# Side-chain changes in a minibinder against RuvC

The target is the bacterial crossover junction endodeoxyribonuclease RuvC.

Target sequence: MTNKKKQPPSIDTQKNYRFMVGFDPSLSGTGYAVLDTFYKMPRIAEMGVVKGRTKTWPAGTPYQIKLALIQAKAKELRAKYDPIFPIVFLERGHTGPFNNDTQAVFRARGALESELVGNYIQEYPPSQVKKAITGNGSAEKEEVAEHLAEIFGISLDHFETFDVSDALGVVYTGYLEHVKKGEK

Starting minibinder: MTEEQRELLEKLLDLLKNRQGRGLVKAAIEVARAFGLTKEQRKIFYDLVNSFDYEGAKKFVEYVEKNQ

Modelled complex:
């Protein structure tokens, strides 16, 4: 059995998969978005955020519960939209100079990825998502959110937090690269 | 602080206090623009909003307003 680097699935196998899933992982809020590619212009099947803090899970909730909530959402989405597109799209988390921020992002990614066994993971840096959505790799979060709202014909009210717009951005970037580009 | 700035900030803070996500991103953008937050200030501000940090967001915007 080989432990060599996974290869992404071919474009031909990807034609059989209607739903594409993207995530923006963090302990404070993991954004998720599901695109329905049945239509010529993909539609948002579902999007939201796994909040690190809710009325049920207030401040001081152990991070292990936050990880379990992330895992539960990933499991739910895979089951609800089975079979999902073989590549799952993640935005590469910000790695700051502070160790605690970096650890929090990688804890959330670990929990998420543990539920994605069998899928290829395509990671995008934020600048690539920004460029794909706005044409400007240095775009601000509000510009990205506003462009996504225009692209999908929705209002900004539909984004619960910027984690949601970031997740939508990453999965739409995946769509442009793996589905729309393949149509040519 | 202008009356428009106060109204926009109060709207955002109400959403944060009640932990309401609908309209939150829009309200945050309106506040950031109305108070003229810089790129670096917006990064901090949006993190506070994303975490529903009512007190942090309130104090941060008031600090910026006093020091601009």

All structures and effects on binding described here are computed, not measured.

## Helices 2 and 3 and the adjoining loops

Round 1 introduces K26V+Y46V, and the variant ranks worse than the starting design. In the starting binder, K26 on helix 2 rests against target L156, while Y46 on helix 3 lies against target K141, E142 and F162 and hydrogen-bonds to E142. Valine has neither the reach nor the hydroxyl of tyrosine, which may explain the loss. However, the variant cannot be placed reliably on the target, and neither change can be blamed alone.

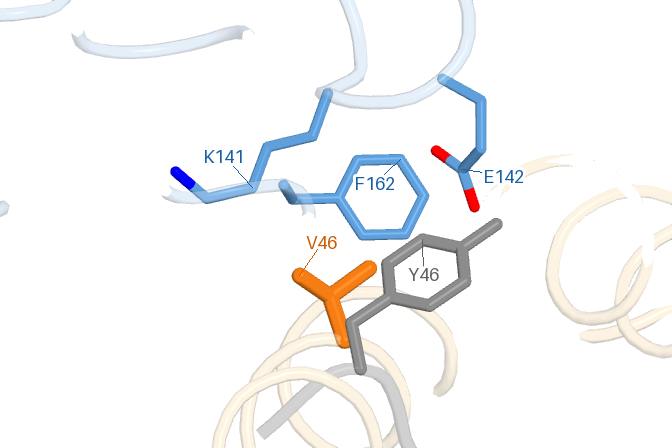
Binder change Y46V beside target K141, E142 and F162, with the old side chain gray, the new one orange and target residues blue. Each close-up shows one of several predicted models, with close polar atoms joined by dashes; the text counts only contacts that most of the models share.

Round 2 applies K39R+R42K to helix 3 of the starting design, and predicted binding is far stronger. Binder R39 keeps the lysine's packing and salt bridge with target E140 and adds a hydrogen bond to the backbone of target S138, although it approaches the like-charged target K130. Binder K42 retains the arginine's contacts with target E142 and also forms a salt bridge with E140. The pair appears to fit this acidic patch more fully, though the contributions cannot be separated. Both changes are carried forward.

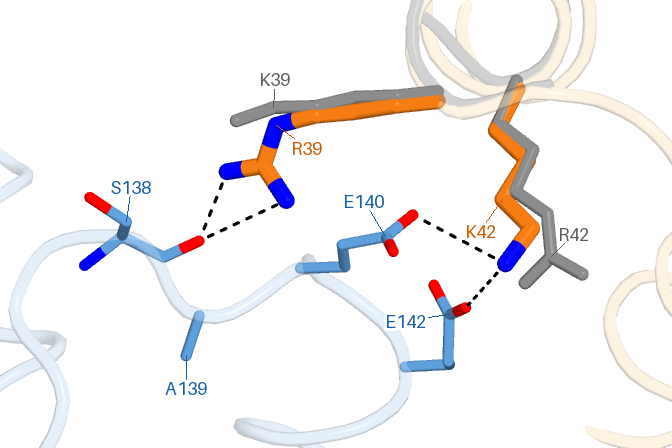
Binder changes K39R+R42K with target S138, A139, E140 and E142.

In round 3, F52Y ranks better than the best design so far and is kept. Binder F52, in the loop after helix 3, touches target K51 and T161. The tyrosine stays against K51 and hydrogen-bonds to target E160, while the T161 contact drops out. The gain probably comes from adding a hydroxyl within reach of a carboxylate while preserving the ring.

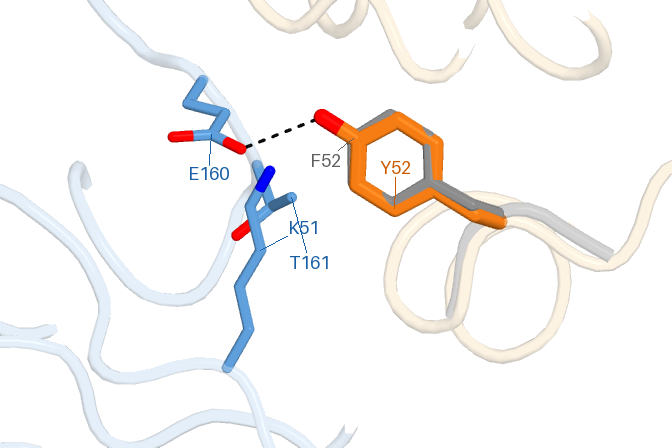
Binder change F52Y among target K51, E160 and T161.

With K42N, round 4 gives a design expected to be a much weaker binder. The salt bridges from binder K42 to target E140 and E142 disappear, and the asparagine only grazes these residues. A short, neutral amide seems a poor substitute for a long, positively charged side chain between the glutamates.

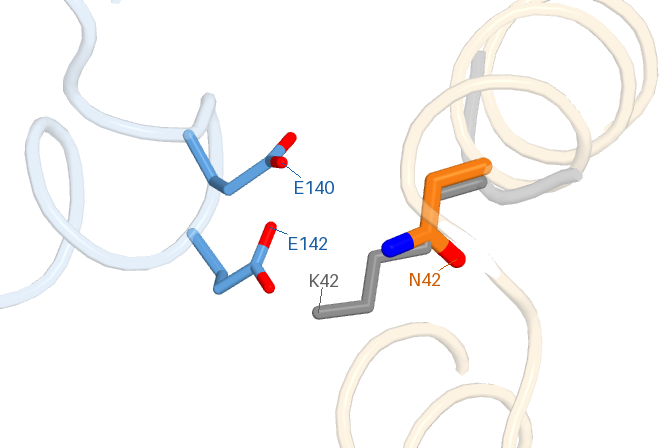
Binder change K42N facing target E140 and E142.

Round 5 tests N50Q on helix 3, which is inferior by the score. Binder N50 fits against target T161 and F162 and hydrogen-bonds to the F162 backbone. Glutamine preserves that bond and the T161 contact but no longer packs against F162. Elsewhere, binder Y46 loses its packing with target K141 and E142, and binder R19 loses its hydrogen bond to the backbone of target R53. The extra methylene may shift the binder enough to loosen these other contacts, and N50 is retained.

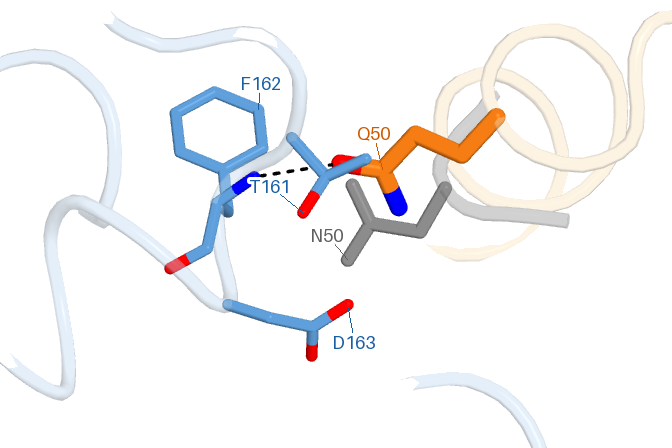
Binder change N50Q near target T161, F162 and D163.

Predicted binding is stronger in round 6 with K26P, which joins the best design so far. Where the lysine meets only target L156, the proline meets both L156 and D157. Binder N50 also gains contact with target D163, and binder Y52 with target T161. Position 26 lies near the start of helix 2, where proline is often tolerated, so its ring may steady the backbone while offering a compact surface to the target.

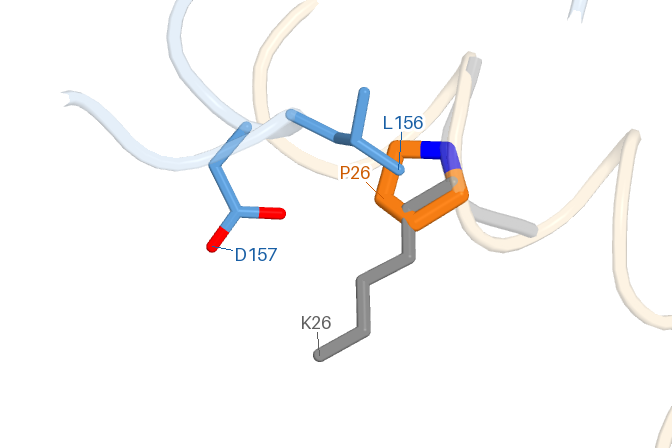
Binder change K26P next to target L156 and D157.

Round 7 combines R39Q+K42I and ranks far worse. The changes remove the positive charges that pair with target E140 and E142, along with the guanidinium group that reaches the backbone of target S138. Lost charge complementarity is a likely cause, but the variant has no dependable modelled placement from which to read new contacts.

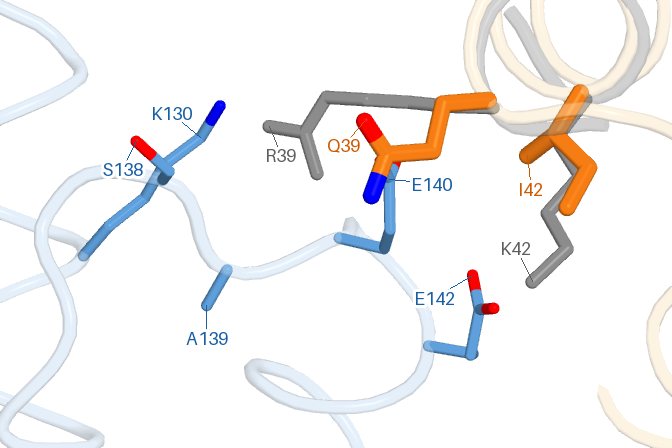
Binder changes R39Q+K42I with target K130, S138, A139, E140 and E142.

## Helix 2 and the loop before it

G21A, in round 8, is inferior by the score to the best design so far. Binder G21 sits in the loop and only skims target F159 and E160. Alanine makes fuller contact with E160, but neighbouring binder R22 loses its contact with target D157. The loop may depend on the small size or backbone freedom of glycine, so an added contact need not be a net gain.

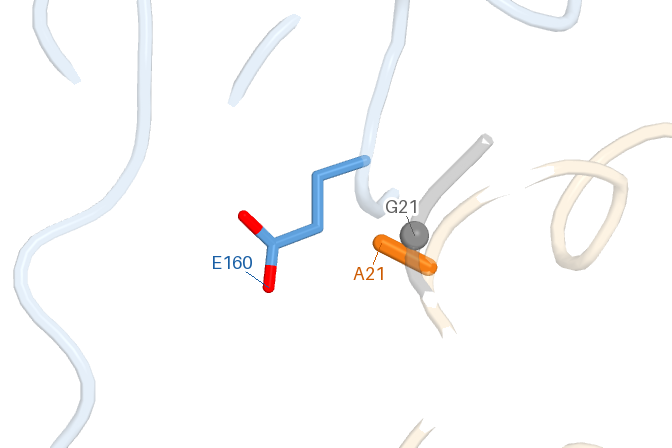
Binder change G21A beside target E160.

Round 9 makes the conservative change V25I on helix 2, and predicted binding is weaker. Valine and isoleucine both nestle against target L156, F159, T161 and F162, so the contacts do not explain the result. The binder keeps V25.

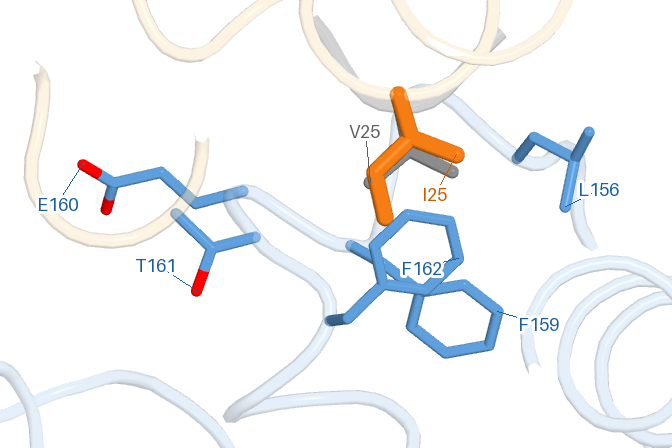
Binder change V25I among target L156, F159, E160, T161 and F162.

The A28P variant of round 10 ranks far worse. Binder A28 makes only marginal contact with target F162, and no reliable bound arrangement emerges for the proline variant. Position 28 lies further into helix 2 than position 26, so proline, which lacks a backbone amide hydrogen, probably disrupts the helix here.

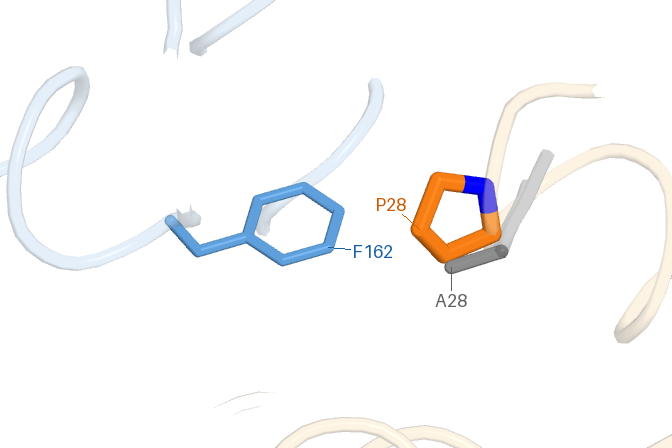
Binder change A28P near target F162, with the variant laid onto the earlier design's pose.

## Helix 3 and the loop contacts

Round 11 pairs R22K+K42I, and the result is expected to be a far weaker binder. Binder R22 leans on target D157, whereas lysine at this loop position scarcely reaches it. On helix 3, I42 gives up the salt bridges to target E140 and E142 and merely brushes E142. Binder R39 is no longer close to target K130, but any relief from repulsion evidently fails to compensate. Round 4 suggests that losing K42 matters, although this round does not isolate it.

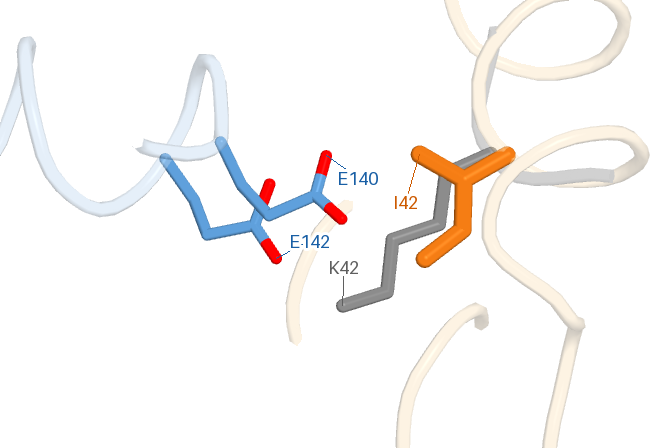
Binder change K42I facing target E140 and E142.

In round 12, R39M ranks worse. Methionine still lies along target E140, but it forms neither the salt bridge to that residue nor the hydrogen bond to the backbone of target S138. These polar contacts appear to outweigh the cost of a positive charge near target K130, and the binder retains R39.

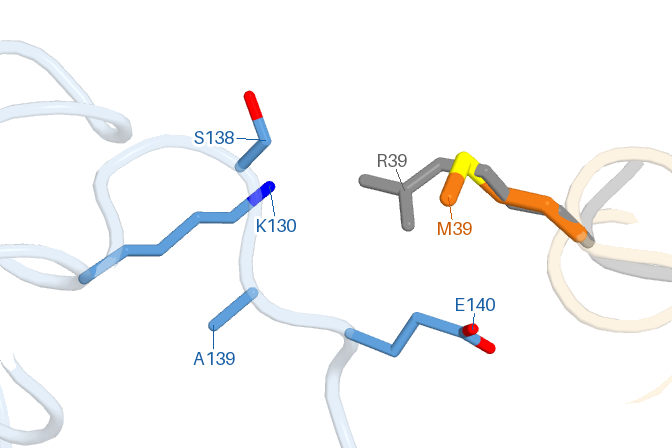
Binder change R39M with target K130, S138, A139 and E140.

Round 13 introduces R19N in the loop before helix 2; the variant is superior by the score and becomes the best design so far. Binder R19 hydrogen-bonds to the backbone of target R53 but also presses against that residue, bringing like charges together. Asparagine keeps the hydrogen bond, packs against target K51, and bonds to K51 through both its backbone and its side chain. Binder D53 now gains packing and a salt bridge with target R53. Removing the competing positive charge plausibly frees this target arginine for an acidic partner.

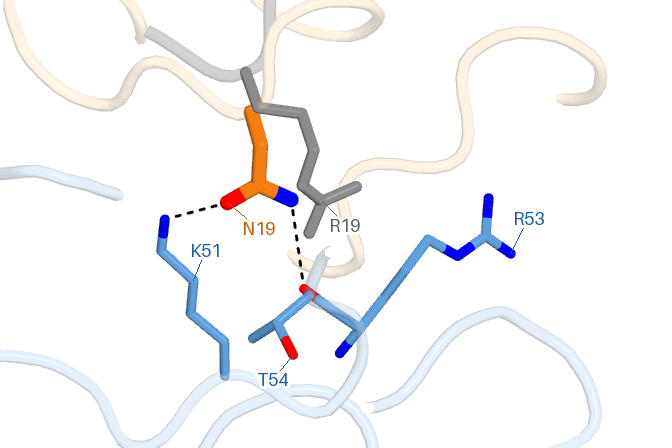
Binder change R19N near target K51, R53 and T54.

Predicted binding weakens in round 14 with K42H. In the best design so far, binder K42 rests on target E140 and forms salt bridges with E140 and E142, whereas histidine hardly contacts either. Binder R39 again ends up further from target K130. Histidine is shorter than lysine and mostly uncharged at neutral pH, which is consistent with a need for both reach and charge here.

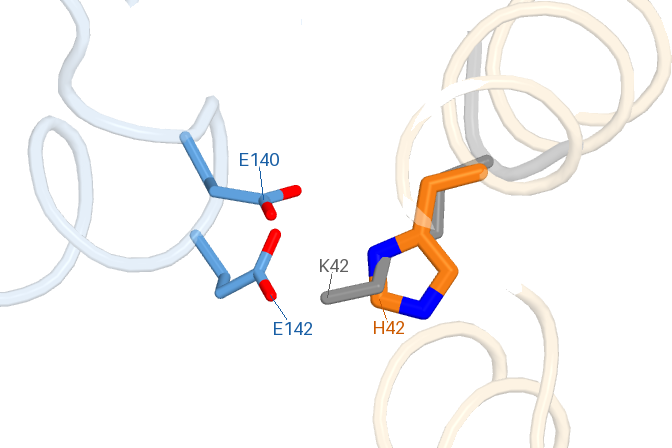
Binder change K42H facing target E140 and E142.

Round 15 tests Y52G, which ranks far worse. Binder Y52 lies against target K51 and T161, hydrogen-bonds to target E160, and bonds through its backbone to target R53. Glycine leaves only a faint contact with R53. Binder S51 gains a backbone hydrogen bond to that arginine, but binder N19 loses its packing and backbone hydrogen bond with target K51. The ring therefore seems to support neighbouring contacts as well as making its own.

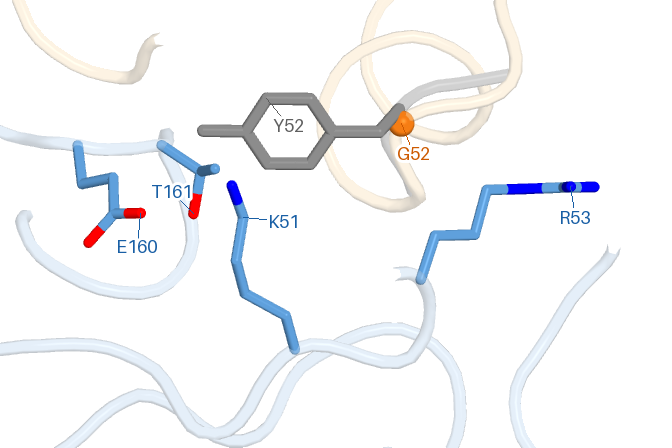
Binder change Y52G among target K51, R53, E160 and T161.

## The interface as a whole

The best design overall is that of round 13, which carries R19N+K26P+K39R+R42K+F52Y and ranks far better than the start. Its interface is predicted with confidence.

Final minibinder: MTEEQRELLEKLLDLLKNNQGRGLVPAAIEVARAFGLTREQKKIFYDLVNSYDYEGAKKFVEYVEKNQ

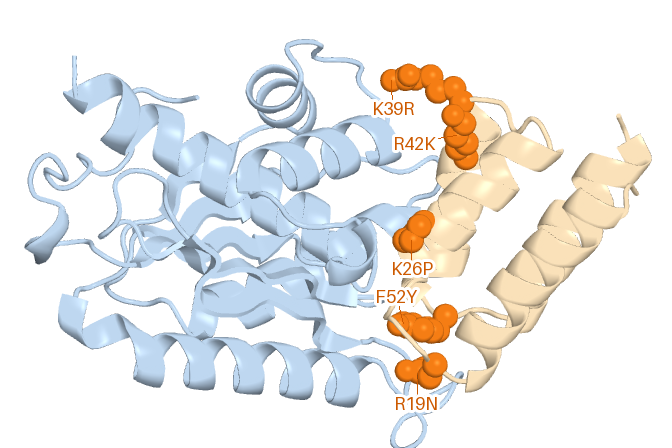
The final complex, with the target pale blue, the binder pale orange and side chains that differ from the start as orange spheres.

The predictions favor long, positively charged side chains opposite target E140 and E142, with arginine at binder position 39 and lysine at 42 the best combination tried. Near target K51 and R53, they favor a neutral hydrogen-bonding residue, N19, with binder D53 supplying the opposite charge. Tyrosine suits binder position 52, where its ring meets target K51 and T161 and its hydroxyl reaches E160.

Between these polar regions, binder V25, I29, Y46 and N50 gather around target F162, and binder P26 covers target L156. Valine at 25, asparagine at 50 and glycine at 21 are each preferred to a slightly larger relative. The case for I29 and Y46 rests mainly on modelled contacts, since I29 is never changed and Y46 never alone. The predictions argue against neutral residues at binder positions 39 and 42, arginine at 19, removal of the ring at 52, and proline as far into helix 2 as position 28.